# Side-chain swaps in a nanobody against a thioredoxin domain-containing protein

The target was a thioredoxin domain-containing protein from *Macrostomum lignano*.

Target sequence: MIEELTNKNFRSVIGQPNRSVLVKYYHPKCAACRPAGQAFRDSAQAFSGRRDQLAFCAMDVSANACPAGIYVPGTPYIQLYIRGDTRRRTYLGELDSNEINRFIEAELGLTTSDSAAANLVANAGVNAVANAAAPST

Starting nanobody, numbered sequentially rather than by an antibody scheme: QVQLQESGGGLVQAGGSLRLSCKASGISVSTYVSTWYRQAPGKERELVALIDPRGRTYTVDSVKGRFTISRDNVQNTVYLEMNNLKPEDTAVYYCNAQKPGSWIEYWGQGTQVTVSS

A model of the two together, with the target as the first chain:
């Protein structure tokens, strides 16, 4: 589920103390926002078991002025807001869900729902032969 | 100055093929999202296909399997290979380059494609 952000709900959604928020800033007429939107949806699905820790949100910059203190240099633009942290982490990678997933994992220490299941099985059962080929992709 | 120049349009019978070219100067297409749009008379301009800097492509459902976008980084040119053309593909085709995460984008002047039945 990807929640739409507006000027009216931005502060309340971003300010939640117990979960982080990944925001995609987009423009309806931006061609690059199409593959970005697909990559973002795929990443949201990959983390669907983590909704208590990470929310995926989108904000239409043609319909909403940028919130105070936030500069969007163009679209698509993806930023991670870490559980009330006043600093943000900008995603600078490609329009690809696997790269977005790795960014999330690096910044938050979260794994995708499929990878978490695979890691749990590997840790429980066996000489830790790398289960790095987890089916999350 | 940045310039995108389309070529390869023309008149073709239904079932035929055309290859459109978009030659860029002043930018390197390898770092842009390159997009073909088309606009039929009386209709809004619509996205047809795009290719991103990593070489990944997207093609809209109405032309999927018939149109292929590609890029030659050495010649700095983006292509649209159009097969099994139908009269509804008749439009002016425009090339666009957009730098991801930036407001920078460029447009070509368009090339006419006409598909007769």
């Amino acid at each position: 589920m990807i929640e739409e952000l507006t000027n009216k709900n931005f502060r309340s959604v971003i300010g939640q103390p117990n979960r982080s928020v990944l925001v995609k800033y987009y423009h309806p007429k931006c061609a690059a926002c199409r593959p970005a939107g697909q990559a973002f949806r795929d990443s949201a699905q990959a983390f669907s078991g983590r909704r208590d820790q990470l929310a995926f949100c989108a904000m239409d910059v043609s319909a909403n002025a940028c919130p105070a203190g936030i500069y969007v240099p163009g679209t698509p633009y993806i930023q991670l807001y870490i559980r009330g942290d006043t600093r943000r982490r900008t995603y600078l990678g490609e329009l690809d869900s696997n790269e977005i997933n790795r960014f999330i994992e690096a910044e938050l220490g979260l794994t995708t729902s499929d990878s978490a299941a695979a890691n749990l099985v590997a840790n429980a059962g066996v000489n830790a032969v790398a289960n790095a080929a987890a089916p999350s992709t | 100055q940045v310039q995108l120049q389309e070529s390869g349009g023309g008149l073709v019978q239904a079932g035929g093929s055309l290859r459109l070219s978009c030659k860029a100067s002043g930018i390197s297409v390898s770092t842009y999202v390159s997009t073909w749009y088309r606009q039929a008379p009386g209709k809004e301009r619509e996205l047809v296909a795009l290719i991103d800097p990593r070489g990944r492509t997207y093609t809209v459902d109405s032309v999927k399997g018939r149109f292929t976008i590609s890029r030659d980084n050495v010649q700095n040119t983006v292509y649209l290979e159009m097969n099994n053309l139908k009269p509804e593909d008749t439009a002016v085709y425009y090339c666009n380059a957009q730098k991801p995460g930036s407001w920078i984008e460029y447009w070509g002047q368009g090339t006419q494609v006409t598909v007769s039945s």

Nothing was measured at the bench, and all structures and effects on binding were computed predictions.

## Q to F at position 98, W to S at position 103

The first design swapped Q to F at position 98 and W to S at position 103, both in the binder's CDR3 loop, and gave a predicted loss. Q98 had hydrogen-bonded to the backbone of target A32 and T75, while W103 had rested against target P73, G74 and T75. With both the amide and the indole ring gone, the binder could not be placed reliably. The starting sequence remained the baseline.

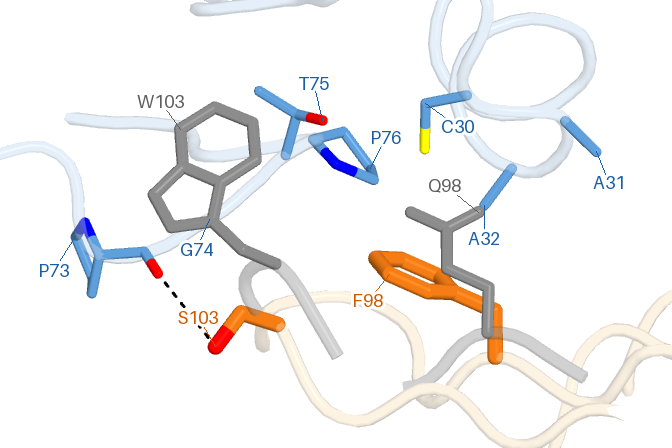
Q to F at position 98 and W to S at position 103, with old side chains gray, new ones orange, and target residues including A32 and P73 to T75 blue. In every panel, a dashed line is a polar contact in that particular model; the description keeps to bonds found in a majority of the models.

## R to Q at position 56, Y to N at position 58

In CDR2, R to Q at position 56 with Y to N at position 58 brought a predicted loss. R56 had formed a salt bridge with target D96, and Y58 had packed against and hydrogen-bonded to target R34. The smaller, neutral pair yielded no dependable binding geometry, and their separate effects were unknown.

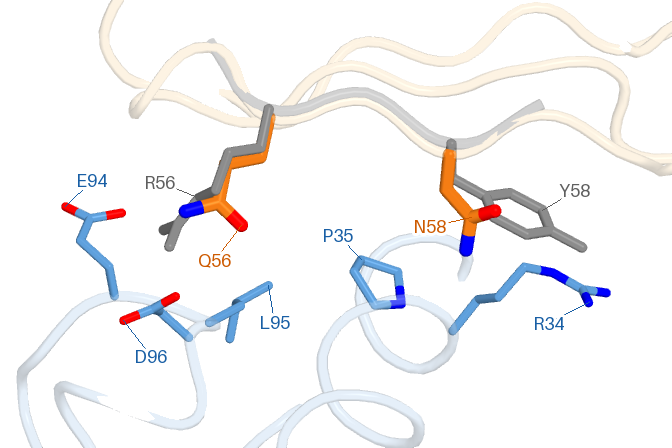
R to Q at position 56 and Y to N at position 58, overlaid on the earlier pose beside target R34 and D96.

## D to T at position 52, I to V at position 104

Swapping D to T at position 52 in CDR2 and I to V at position 104 in CDR3 produced a large predicted gain, and both entered the baseline. D52 had only grazed target L95, whereas T52 hydrogen-bonded to target E94. Neither residue at position 104 made a lasting contact.

Elsewhere, binder R54 gained a backbone hydrogen bond to target E94, binder Y58 reached target P35, and binder W103 reached target V61, while binder Q98 lost its bond to target A32. Replacing a negative charge with a hydroxyl beside a glutamate plausibly helped, although that swap was not tested alone.

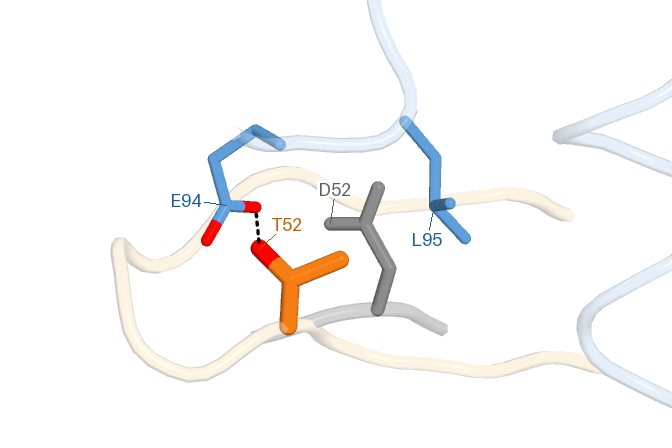
D to T at position 52, beside target E94 and L95.

## T to R at position 31, T to D at position 52

T to R at position 31 in CDR1, together with T to D at position 52, led to a large predicted loss. T31 had made no steady contact, while T52 had bonded to target E94. The new complex was too uncertain to interpret, but restoring an acid near E94 seemed the likelier cause.

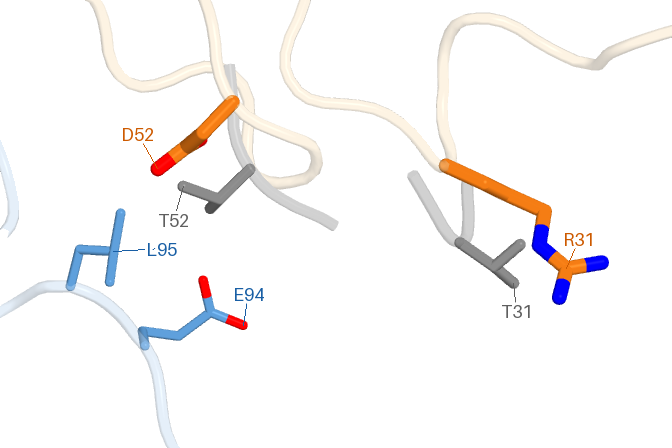
T to R at position 31 and T to D at position 52, with target E94 and L95.

## L to P at position 50, T to N at position 52

This design combined L to P at position 50 with T to N at position 52, and the predicted loss was large. L50 had packed against the target's helical A31, A32 and P35, and T52 had bonded to target E94. No reliable pose emerged. Proline, which restricts the backbone and lacks an amide hydrogen, may have distorted CDR2, though asparagine could also have contributed.

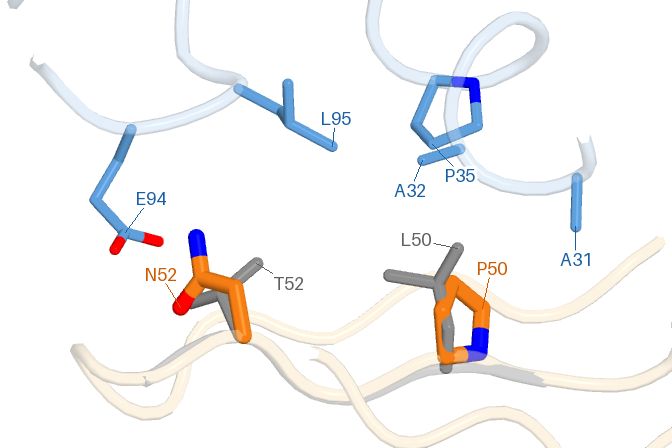
L to P at position 50 and T to N at position 52, overlaid on the earlier pose near target A31, A32, P35 and E94.

## G to F at position 101

A single CDR3 swap, G to F at position 101, gave a predicted gain and was carried forward. In the baseline, glycine had merely brushed target P73, G74 and P76. Phenylalanine packed against Y77 on a target strand and L92 in a target loop, probably burying nonpolar surface that glycine could not reach.

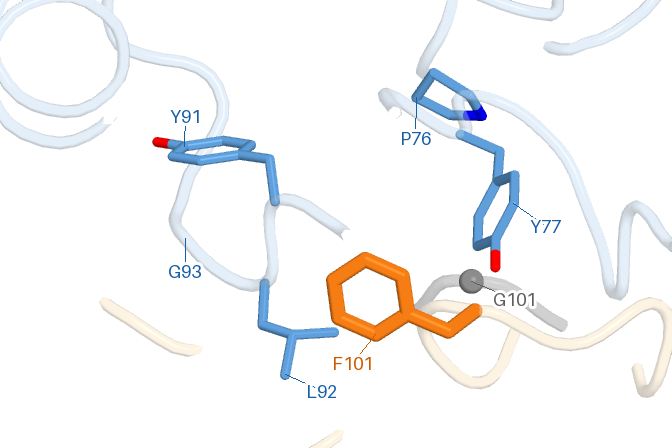
G to F at position 101, near target Y77, Y91 and L92.

## W to I at position 103

Changing W to I at position 103 caused a large predicted loss. W103 had lain along target P73, G74 and T75, hydrogen-bonding to the backbone of V72 and P73 and adding a backbone-to-backbone bond with P73. Isoleucine left the binder's placement unresolved. It is hydrophobic but has neither a flat ring nor a side-chain donor, which suggested that hydrophobicity alone was insufficient.

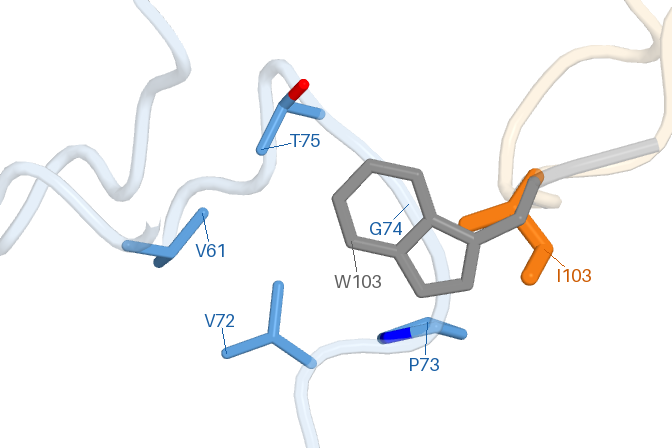
W to I at position 103, overlaid on the earlier pose beside target V61 and V72 to T75.

## L to W at position 50

With L to W at position 50, the design suffered a large predicted loss. Leucine had fitted against target A31, A32 and P35, whereas tryptophan packed against target L92 and bonded to its backbone. The binder shifted, so that its L47 and Y58 no longer packed against target R34, nor its W103 against target T75. The ring was probably too bulky for leucine's place.

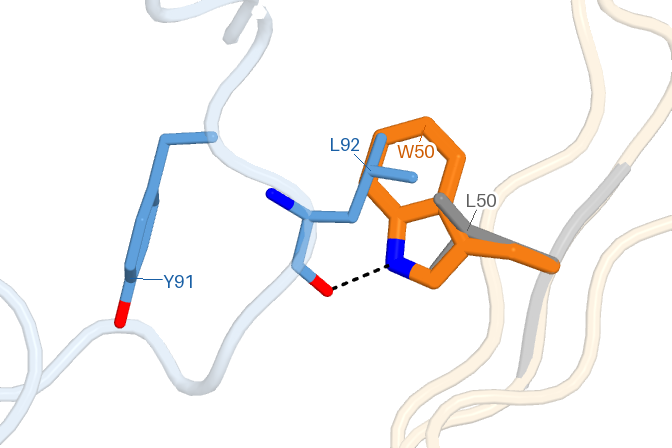
L to W at position 50 near target Y91 and L92, with the old binder overlaid on the new pose.

## R to K at position 56, F to G at position 101

Pairing R to K at position 56 with F to G at position 101 resulted in a predicted loss. Lysine kept the salt bridge to target D96 but lost arginine's packing against E94. Glycine gave up target Y77 and L92 and only skimmed the nearby loop. Undoing the earlier gain at position 101 could have accounted for the result.

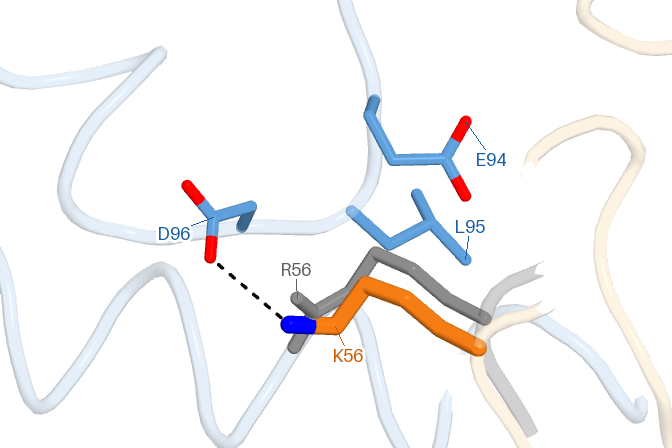
R to K at position 56, beside target E94, L95 and D96.

## Y to F at position 58

Y to F at position 58 left predicted binding essentially unchanged, and the baseline kept tyrosine. Phenylalanine preserved the packing against target R34 and P35 while losing the hydrogen bond to R34. The hydroxyl therefore appeared to add little.

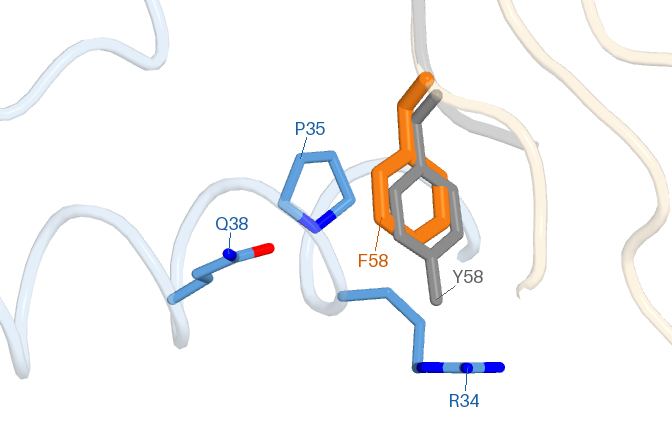
Y to F at position 58, beside target R34, P35 and Q38.

## R to L at position 56, Y to F at position 58

R to L at position 56, combined with Y to F at position 58, delivered a predicted gain, and this design became the baseline. Leucine kept the packing against target E94 but gave up the contact and salt bridge with D96. Binder R54 also lost its backbone bond to E94, while F58 still lay against target R34 and P35.

Because the swap at position 58 had been neutral alone, leucine was the likely source of the gain. The contacts did not explain why, although exposed salt bridges often contribute little because water competes for both charges.

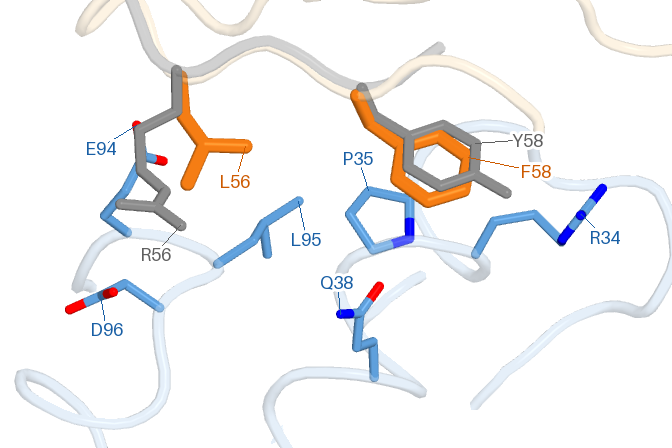
R to L at position 56 and Y to F at position 58, with target R34, P35, E94 and D96.

## L to F at position 50

The swap of L to F at position 50 ended in a large predicted loss. Leucine's contacts with target A31 and P35 gave way to packing against target L92, and the binder adopted a different pose. As with tryptophan, an aromatic ring seemed unable to fit against the helix.

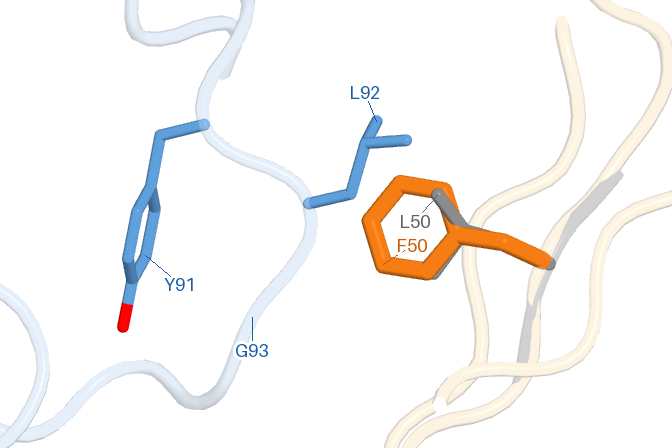
L to F at position 50 near target Y91, L92 and G93, with the old binder overlaid on the new pose.

## T to D at position 52, F to Y at position 58

For T to D at position 52 with F to Y at position 58, a large loss was predicted. T52 had bonded to and packed against target E94, and F58 had covered target R34 and P35. The new design had no trustworthy pose. Since tyrosine and phenylalanine had earlier been interchangeable, repulsion between aspartate and E94 was the more plausible explanation.

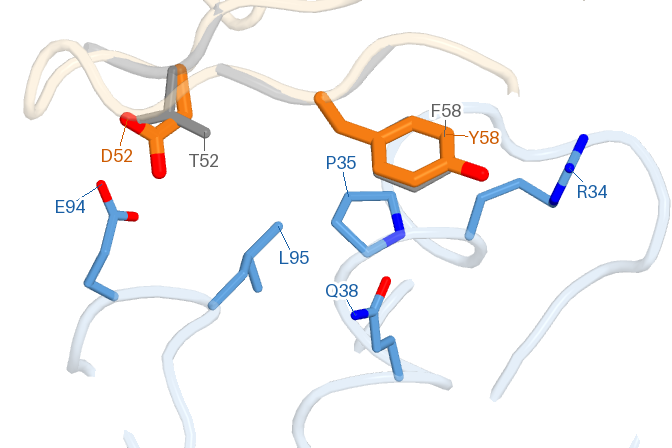
T to D at position 52 and F to Y at position 58, overlaid on the earlier pose near target R34, P35 and E94.

## S to T at position 28, T to S at position 31

Two CDR1 swaps, S to T at position 28 and T to S at position 31, made no appreciable predicted difference and were not kept. Both exchanged small hydroxyl-bearing residues at positions that had no steady target contact before or after.

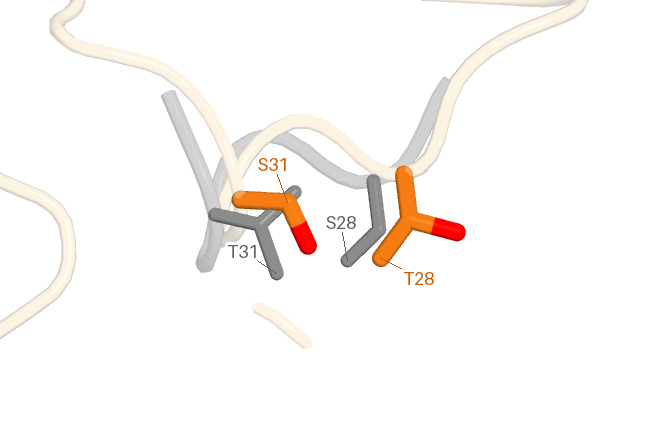
S to T at position 28 and T to S at position 31, with no target residue near enough to draw.

## F to K at position 101, W to V at position 103

Introducing F to K at position 101 and W to V at position 103 incurred a large predicted loss. The rings had covered target Y77 and L92 and the P73 to T75 loop, respectively, and without them no convincing complex was modelled. Replacing W103 alone had already been costly, so lysine's share was unclear.

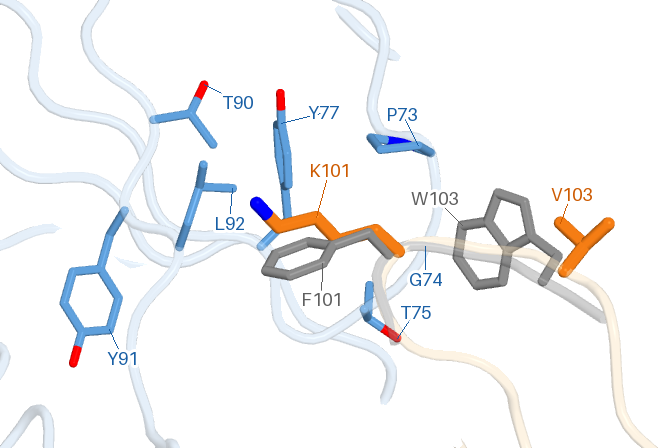
F to K at position 101 and W to V at position 103, overlaid on the earlier pose near target P73 to T75, Y77 and L92.

## W to N at position 103

On its own, W to N at position 103 gave a large predicted loss. Tryptophan had held the target's V72 to T75 loop, but with asparagine the binder's position became uncertain. Asparagine can donate hydrogen bonds, so the indole's reach and broad surface probably mattered.

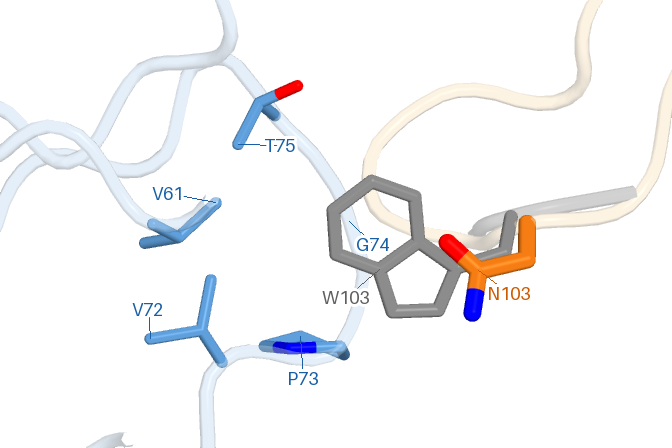
W to N at position 103, overlaid on the earlier pose beside target V72 to T75.

## F to Y at position 58, F to S at position 101

The design with F to Y at position 58 and F to S at position 101 showed a predicted loss. Tyrosine maintained the packing against target R34 and P35. Serine traded contact with target Y77 and L92 for a hydrogen bond to the backbone of target P76, which apparently did not repay the lost nonpolar packing.

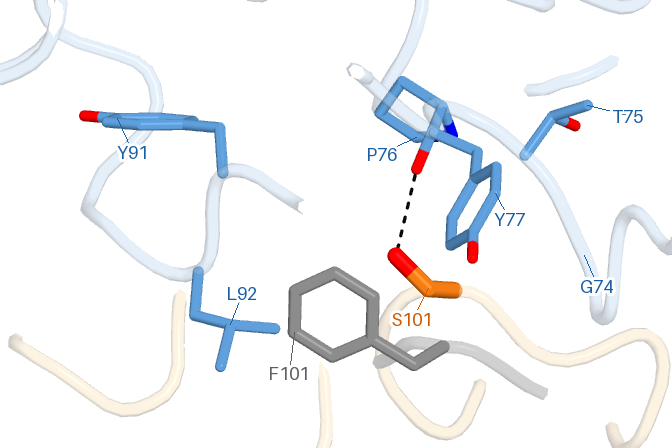
F to S at position 101, near target P76, Y77 and L92.

## R to H at position 54, S to H at position 102

R to H at position 54 in CDR2 and S to H at position 102 in CDR3 together produced a large predicted loss. R54 had packed against target E94 and formed a salt bridge with target E99, whereas S102 had scarcely met target P73 and G74. The binder could no longer be placed with confidence. Shorter, mostly neutral histidine may have broken the salt bridge, or crowded the target loop from position 102.

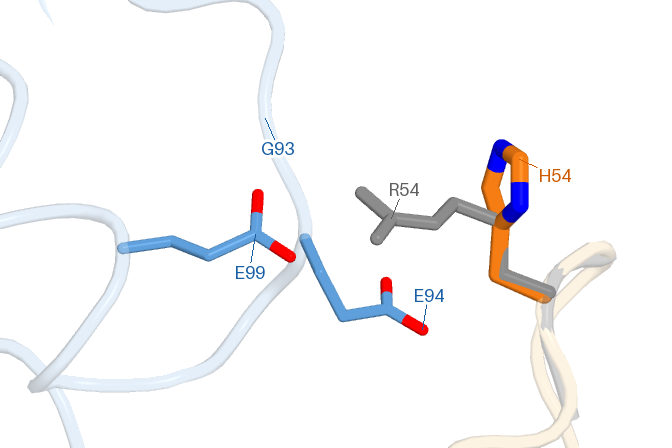
R to H at position 54, overlaid on the earlier pose near target E94 and E99.

## What the predictions favored

The best design carried D to T at position 52, R to L at position 56, Y to F at position 58, G to F at position 101 and I to V at position 104. It showed a large predicted gain over the start, with a confidently modelled interface.

Final sequence: QVQLQESGGGLVQAGGSLRLSCKASGISVSTYVSTWYRQAPGKERELVALITPRGLTFTVDSVKGRFTISRDNVQNTVYLEMNNLKPEDTAVYYCNAQKPFSWVEYWGQGTQVTVSS

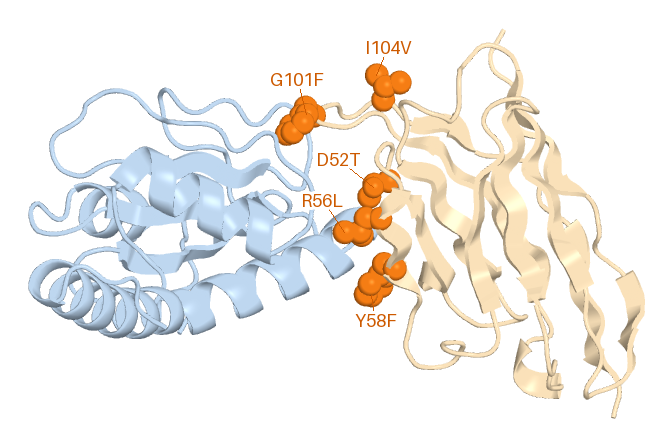
The whole final complex, with the target pale blue, the binder pale orange and side chains that differ from the start as orange spheres.

Against the target helix bearing A31, R34 and P35, the predictions favored leucine at binder position 50 and an aromatic ring, with or without a hydroxyl, at position 58. Binder T35 and framework L47 also packed there but were never varied.

Near the target's acidic E94, D96 and E99, they favored a small, neutral hydrogen-bonding threonine at binder position 52 and leucine over arginine at position 56, with R54 retained to reach E99. This evidence came from paired swaps.

In CDR3, they favored phenylalanine at position 101 to cover target Y77 and L92, and tryptophan at position 103 to supply both packing and hydrogen bonds along target V72 to T75.

The clearest choices to avoid were aromatic bulk at position 50 and smaller replacements for W103. Designs that returned aspartate to position 52 or removed the ring at position 101 also consistently gave predicted losses.